A methionine on an exposed helix sits at the heart of this site, with tyrosines to either side and a strand running nearby. The target is exoenzyme S synthesis protein C from Vibrio, or possibly one domain of it, and the binder is a 65-residue miniprotein. All structures and outcomes here are computed, not measured in the laboratory.

Target sequence: MDHREYGWQMNDQYEKLLTNLEILGTLLQESNFAEYENQVISFDYLSYSFQSKFHAVIFEGELVLKVRFETQVFSESVFHFDVLINYFGNISAIDLLVPERNLNYFSSNTIEAYFDRLLGQFLEKSDFYHENSIGDAL

Starting binder: DDEFEFSDEQHEIFLEFLELFMQGYAEEVIAELKKKRDENKGDANNFRFFELLADLFQKFYERGQ

Co-folded model of the target and the binder:
């Protein structure tokens, strides 16, 4: 009798999340957008260098991954944006105006375009904040 | 709202309990998670973590019946 089936199902959910991270990283590397090594996605975009890390998240009772892409712009601050990956391979960015997409939707060209759109919005949002913080006087 | 992000420490704790769960200690894991939830009533973040984790493991245990 194998009474461990529930354990294997739970582990399968977690392993699938990690597999979906691998798929994302591999797509980005195949597009030459990023390097992917040891569960870290890294790339340069314009003058900014980004590196990822991830954490497990429970969202609405489901285990998902949050992949955080960080860059250091000034010695005093680190800018980041987050991508959520679920069990089914859907990726989304809650605070940015890009559609949720399943990883099987992408080729190397289309994942690059998706990330270019994400980064464009992220940098515009960051520049807007910076301008509003500095430009109160003039 | 219904998002709970694990800290680095909480992620490691999750993996430790998952390993025991895979070894067939499901009832023991769920009981221990509920005990740790109750031990953390004064720490809202850890209380929520153990509450959600116990619910998650219970859901899979019930599905595996």
């Amino acid at each position: 009798m194998d009474h461990r089936e529930y354990g294997w199902q739970m582990n399968d959910q977690y392993e699938k999340l990690l597999t979906n991270l691998e798929i994302l990283g591999t797509l980005l590397q195949e597009s030459n957008f990023a390097e992917y090594e040891n569960q870290v996605i890294s790339f340069d975009y314009l003058s900014y260098s980004f590196q990822s890390k991830f954490h497990a998240v429970i969202f609405e009772g489901e285990l998902v991954l949050k992949v955080r892409f960080e860059t250091q712009v000034f010695s005093e601050s680190v800018f980041h944006f987050d991508v959520l990956i679920n069990y089914f391979g859907n990726i989304s960015a809650i605070d940015l105006l890009v559609p949720e997409r399943n990883l099987n939707y992408f080729s190397s060209n289309t994942i690059e375009a998706y990330f270019d759109r994400l980064l464009g919005q992220f940098l515009e949002k960051s520049d807007f904040y910076h301008e509003n913080s500095i430009g109160d006087a003039l | 709202d219904d998002e709970f992000e694990f800290s680095d420490e909480q992620h490691e704790i999750f993996l430790e309990f998952l390993e025991l769960f895979m070894q067939g200690y499901a009832e023991e894991v769920i009981a221990e998670l509920k005990k740790k939830r109750d031990e953390n009533k004064g720490d809202a973040n850890n209380f929520r973590f153990f509450e959600l984790l116990a619910d998650l493991f219970q859901k899979f245990y019930e599905r595996g019946q």

The binder has a short strand and three helices. Residues 2 to 6 form backbone hydrogen bonds with target Glu60, Ile58 and Ala56. The first and third helices gather around the central methionine, target Met10, while the first also covers target Tyr14. Target Tyr6 meets the turn leading into the binder's second helix. Every edit is made to the binder, starting from the running best.

Round 1. What does L15A do in the first helix?

Prediction: L15A underperforms the starting design in silico and is dropped. Binder Leu15 rests against target Tyr14, and with alanine there the complex has no reliable arrangement. A methyl group is probably too short to cover the ring as leucine does.

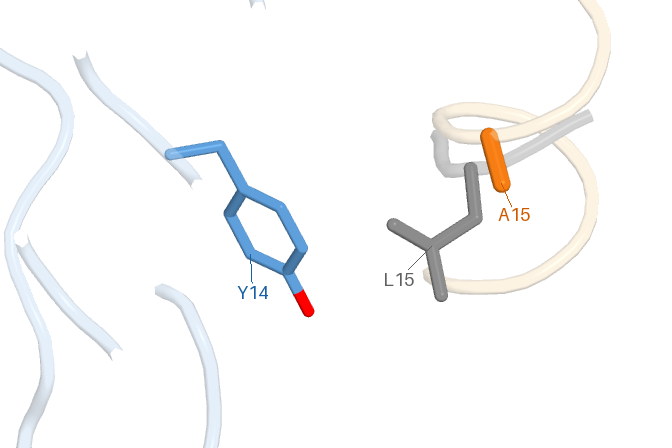
L15A beside target Tyr14, with the old side chain in gray, the new one in orange and the target in blue. These views use one predicted model apiece and draw its polar contacts as dashes; the text follows the consensus of the predictions, so the two can differ.

Round 2. How does F4W/F21S fare?

Prediction: The pair underperforms in silico. Binder Phe4 makes a backbone hydrogen bond to target Ile58, while binder Phe21 lies over target Tyr6, Gly7 and Met10. The variant cannot be placed with confidence. Serine may leave that helical patch bare, or tryptophan may disturb the strand, and the two effects cannot be separated.

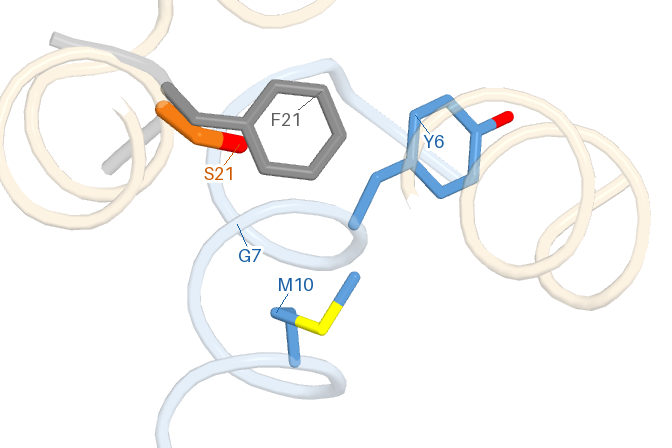
F21S with target Tyr6, Gly7 and Met10.

Round 3. What follows from L52W/F57Y in the third helix?

Prediction: In silico, this variant underperforms the running best. Binder Leu52 touches target Ile58, and binder Phe57 touches target Met10. Once both are enlarged, the binder's position is uncertain. Extra bulk or a polar hydroxyl could each fit poorly against these nonpolar partners.

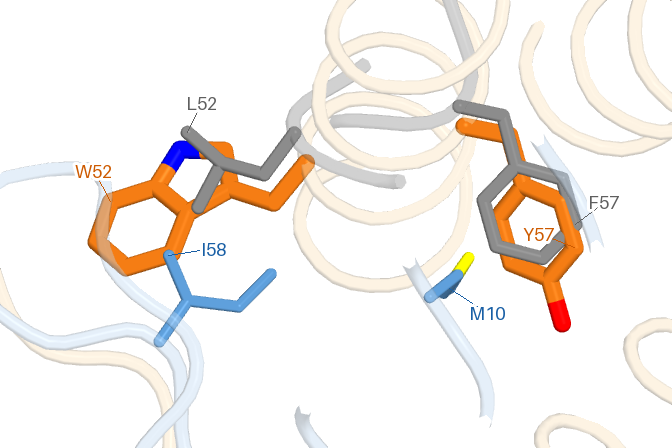
L52W/F57Y with target Met10 and Ile58.

Round 4. How does the design respond to L53K?

Prediction: It underperforms in silico by a wide margin. Binder Leu53, in the third helix, only grazes target Ile58, so direct contact does not explain why no dependable complex emerges. The leucine may support the binder's own core, where a charged lysine would be costly to bury.

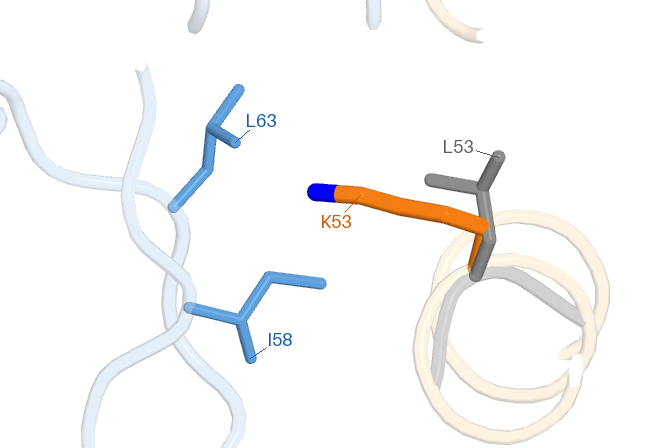
L53K laid onto the earlier design's pose, with target Ile58 and Leu63.

Round 5. What happens with F14D/F60W?

Prediction: F14D/F60W underperforms heavily in silico. Binder Phe14 nestles among target Met10, Tyr14 and Leu63, and binder Phe60 meets target Gln9, Met10 and Gln13. The variant has no trustworthy placement. A charged aspartate in a greasy pocket is a likely cause, although the larger tryptophan may share the blame.

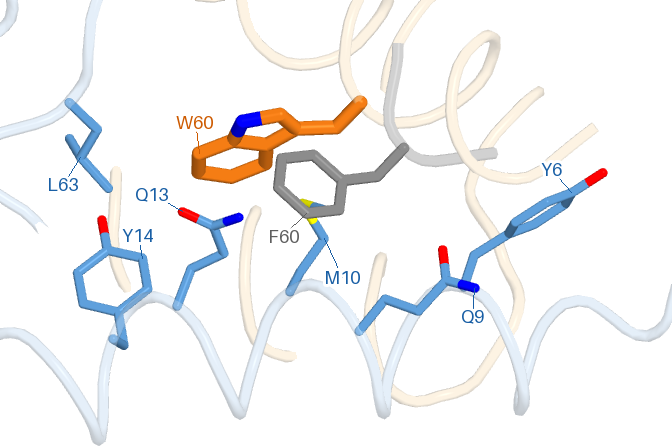
F60W among target residues including Gln9, Met10 and Gln13.

Round 6. Where does F4V/M22K leave the design?

Prediction: The combination underperforms in silico. Binder Val4 only brushes the target strand and lacks the backbone bond that Phe4 makes to target Ile58. Nearby, binder Asp2 loses its hold on target Glu60, and binder Glu3 comes off target Val57. In the first helix, Lys22 keeps methionine's contact with target Asn11 but trades Gly7 for Trp8. Despite new packing along target His55 to Val57, the strand pairing appears to fray, though neither edit is tested alone.

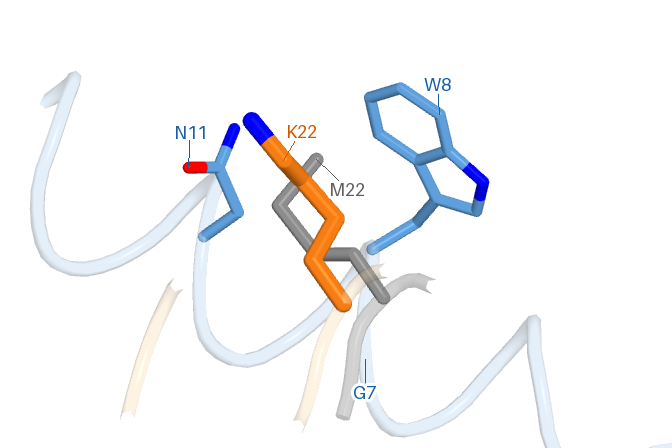
M22K with target Gly7, Trp8 and Asn11.

Round 7. What is the effect of L56I?

Prediction: L56I underperforms the running best in silico. In the third helix, Leu56 contacts target Met10 and Leu63, whereas isoleucine contacts Glu62 and Leu63. The first helix gains some packing, but binder Phe6 loses its backbone bond to target Ala56 and its contact with Leu63. Branching closer to the backbone may shift how the binder sits.

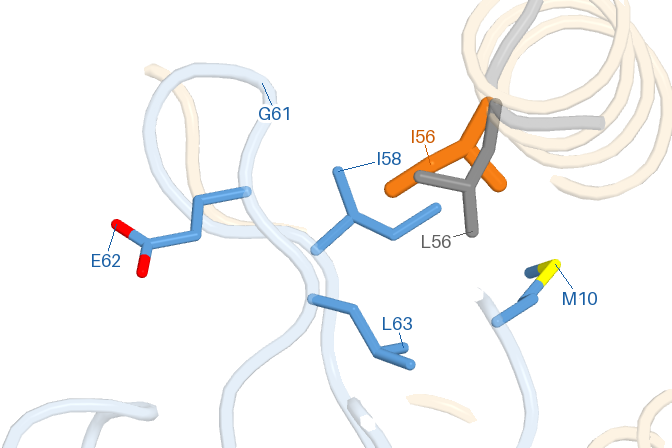
L56I with target Met10, Ile58, Gly61, Glu62 and Leu63.

Round 8. How does D2S/L18Q compare?

Prediction: These edits underperform in silico. Binder Asp2 bonds through its backbone to target Glu60, despite their like charges, and binder Leu18 lies against target Met10 and Asn11. The new contacts are too uncertain to read. Serine removes the charge repulsion, but a polar glutamine beside Met10 may cost more than that saves.

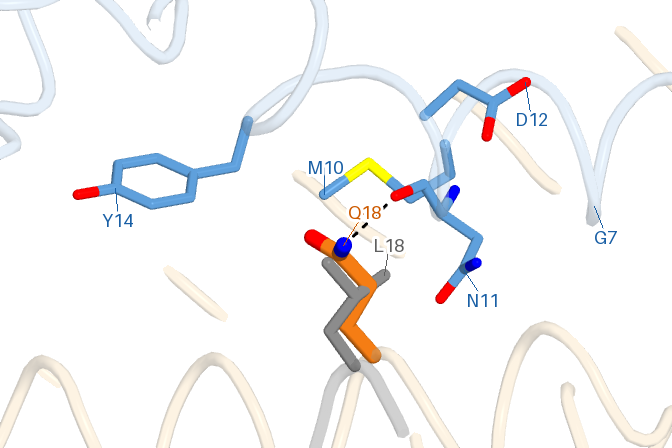
L18Q with target Gly7, Met10, Asn11, Asp12 and Tyr14.

Round 9. What does A26M do at the start of the second helix?

Prediction: The methionine variant underperforms in silico, so the starting design is still the running best. Binder Ala26 sits against target Tyr6, and its replacement leaves no convincing complex. There is probably too little room beside the ring for a long side chain.

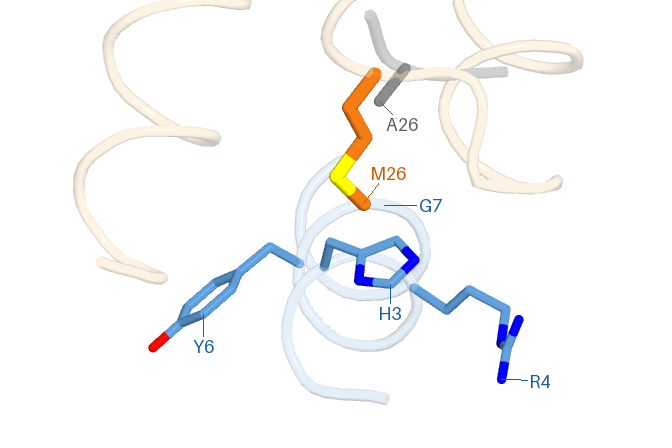
A26M with target His3, Arg4, Tyr6 and Gly7.

Round 10. What comes of F60Y in the third helix?

Prediction: F60Y outperforms the starting design in silico and becomes the running best. Like phenylalanine, binder Tyr60 covers target Gln9 and Met10, but it exchanges contact with Gln13 for packing and a hydrogen bond with target Glu62. Tyrosine seems to suit this border, where its ring can stay on nonpolar surface while its hydroxyl reaches a polar partner.

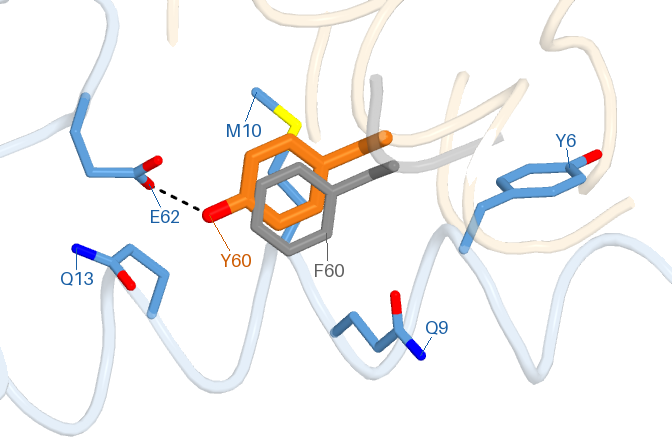
F60Y with target Tyr6, Gln9, Met10, Gln13 and Glu62.

Round 11. How does E5M/A26E turn out?

Prediction: In silico, the pair greatly underperforms and is discarded. On the binder strand, Glu5 lies against target Val57 and forms salt bridges with target Lys66 and Arg68, which methionine cannot do. Glutamate at binder position 26 brings length and charge to the spot beside target Tyr6. Either change could explain why the binder finds no clear seat.

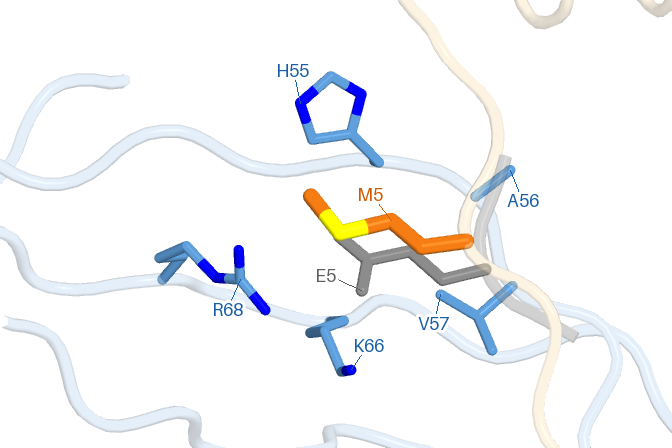
E5M with target His55, Ala56, Val57, Lys66 and Arg68.

Round 12. What does F57Y do as a single edit?

Prediction: It underperforms the running best in silico, so Phe57 stays. Either ring contacts target Met10, but with Tyr57 present, binder Tyr60 loses its hydrogen bond to target Glu62. The added hydroxyl gains no partner on the target and may nudge the neighboring ring out of place.

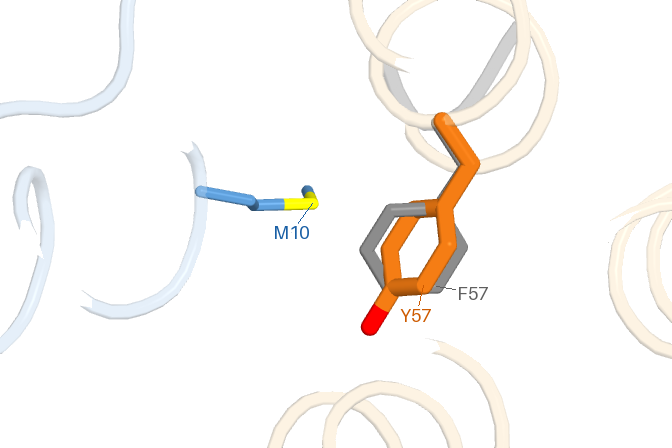
F57Y beside target Met10.

Round 13. What is the result of D2N, just before the strand?

Prediction: D2N is about level with the running best in silico and is not kept. Asparagine preserves the backbone bond and packing with target Glu60 while removing the like charge, and binder Tyr60 gains a hydrogen bond to target Gln13. The repulsion apparently costs little so near the end of the chain.

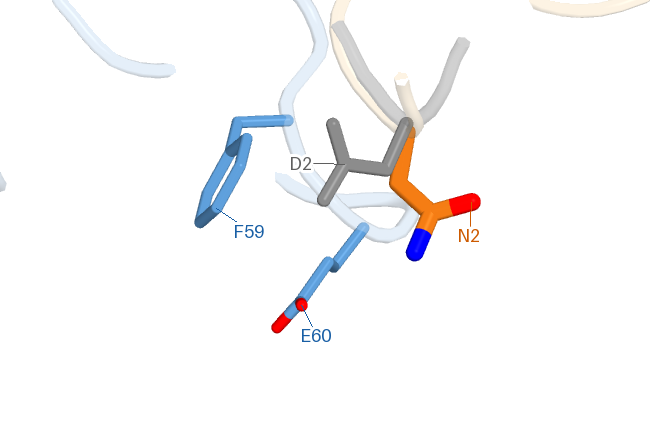
D2N with target Phe59 and Glu60.

Round 14. How does E3M fare on the strand?

Prediction: E3M outperforms the running best in silico and is carried forward. Binder Glu3 lies across target Val57 and Phe59 and forms a salt bridge with target Lys66. Methionine gives up the bridge, keeps the packing and also reaches target Leu84 and Ile94. A flexible, nonpolar chain in this hydrophobic patch appears to be worth more than the charge pair.

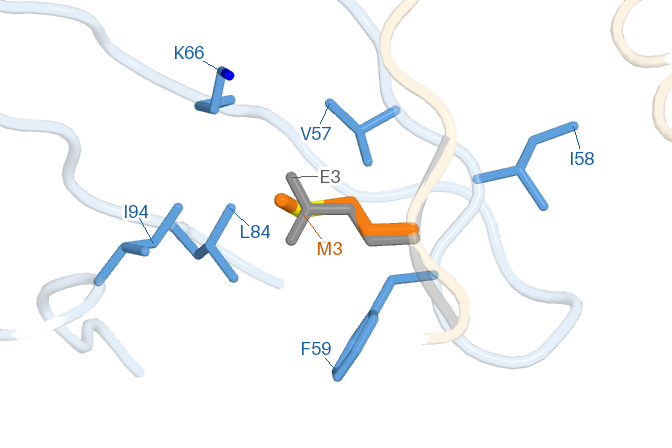
E3M with target Val57, Ile58, Phe59, Lys66, Leu84 and Ile94.

Round 15. What happens with A26G/L52E?

Prediction: Together they outperform in silico, and both join the running best. Where binder Ala26 leans on target Tyr6, Gly26 makes a backbone hydrogen bond to it. Binder position 52 only skims target Ile58 at this stage, as either leucine or glutamate. Glycine may let the backbone approach the tyrosine, which fits the poor showing of the larger residues tried there, but its contribution is not isolated.

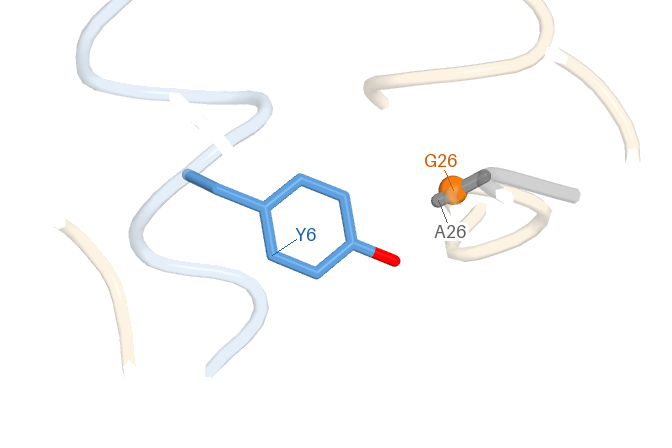
A26G beside target Tyr6.

Round 16. What follows from H11L/Y25K?

Prediction: This variant outperforms in silico and takes over as the running best. Binder His11 hydrogen bonds to target Tyr14 and touches both it and Ala56, while leucine retains only the packing against Tyr14. Binder loop position 25 has just a glancing contact with target Tyr6 before and after. Packing is also lost between binder Glu5 and target Lys66, and between binder Leu56 and target Leu63. The contacts do not explain the gain, though leucine's preference for helices might contribute.

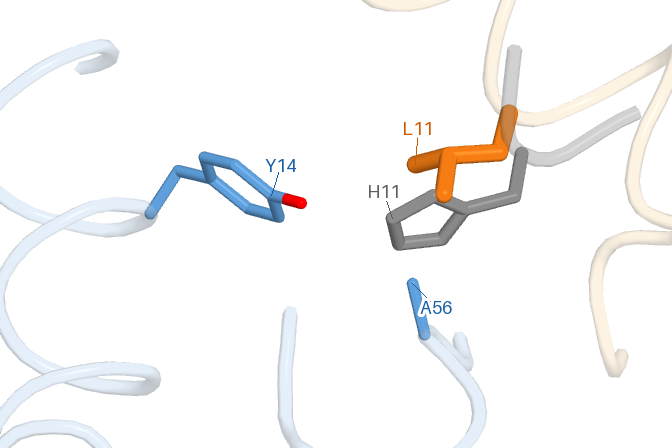
H11L with target Tyr14 and Ala56.

Round 17. How does Y61M compare, late in the third helix?

Prediction: Y61M roughly matches the running best in silico and is not adopted. Methionine rests against target Tyr6 as binder Tyr61 does, suggesting that this contact does not require a ring.

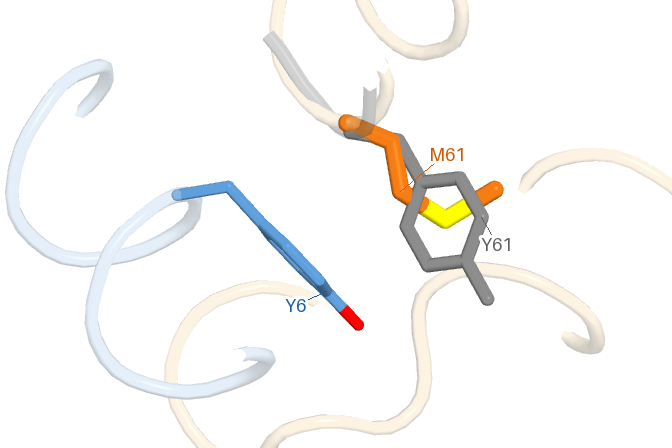
Y61M beside target Tyr6.

Round 18. What does Y61F do at the same position?

Prediction: The result is a near tie in silico, and binder Tyr61 stays. Phenylalanine keeps the contact with target Tyr6, so the binder's hydroxyl seems to add little here.

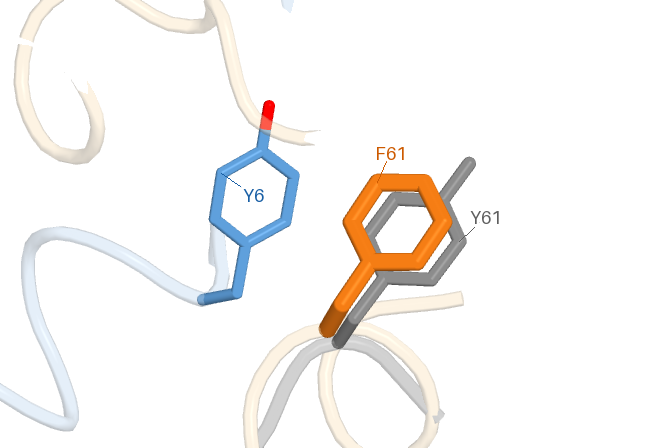
Y61F beside target Tyr6.

Round 19. What is the effect of D55N in the third helix?

Prediction: D55N performs about the same in silico and is left out. Neither aspartate nor asparagine makes a lasting contact with the target, which probably explains why the charge matters so little.

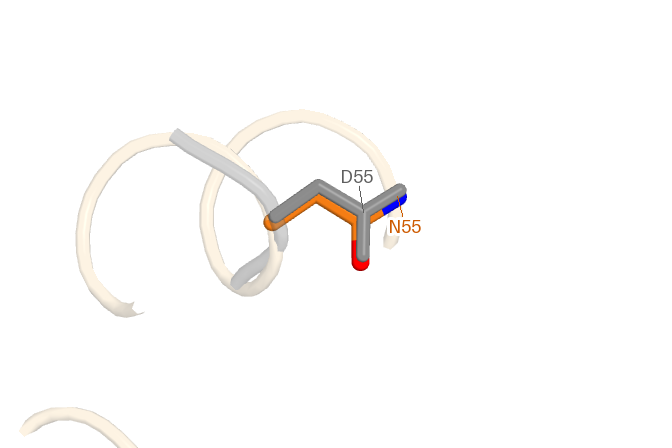
D55N, with no target residue close enough to be drawn.

The overall best is the design from round 16, carrying E3M/H11L/Y25K/A26G/L52E/F60Y. It far outperforms the starting design in silico, and its interface is predicted with confidence.

Final binder: DDMFEFSDEQLEIFLEFLELFMQGKGEEVIAELKKKRDENKGDANNFRFFEELADLFQKYYERGQ

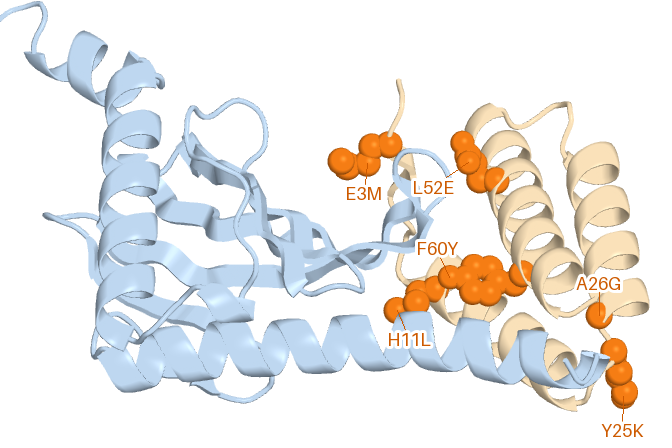
The whole final complex, with the target in pale blue, the binder in pale orange and the side chains that differ from the start as orange spheres.

The predictions favor a hydrophobic cover over the target helix. Binder Phe14, Leu18, Phe21, Leu56 and Phe57 surround target Met10, while binder Leu11, Phe14 and Leu15 lie against target Tyr14. At the rim, binder position 60 favors tyrosine, whose hydrogen bond goes to target Glu62 when first introduced and to Gln13 in the final model. Beside target Tyr6, binder position 26 does best when small, with the backbones of Gly24 and Gly26 supplying hydrogen bonds, and position 61 accepts tyrosine, phenylalanine or methionine.

Along the target strand, the predictions favor intact backbone pairing through binder positions 2, 4 and 6. Position 3 suits a long nonpolar side chain that reaches target Leu84 and Ile94, while the best design keeps an acid at position 5, facing target Lys66.

The clearest changes to avoid in the binder are shortening Leu15, putting lysine in place of Leu53, moving the branch of Leu56, adding a hydroxyl to Phe57 and lengthening residue 26. Polar or charged replacements at positions 14, 18, 21 and 22, and substitutions for Phe4 or Glu5, also look unfavorable in the predictions, although that evidence comes only from paired edits.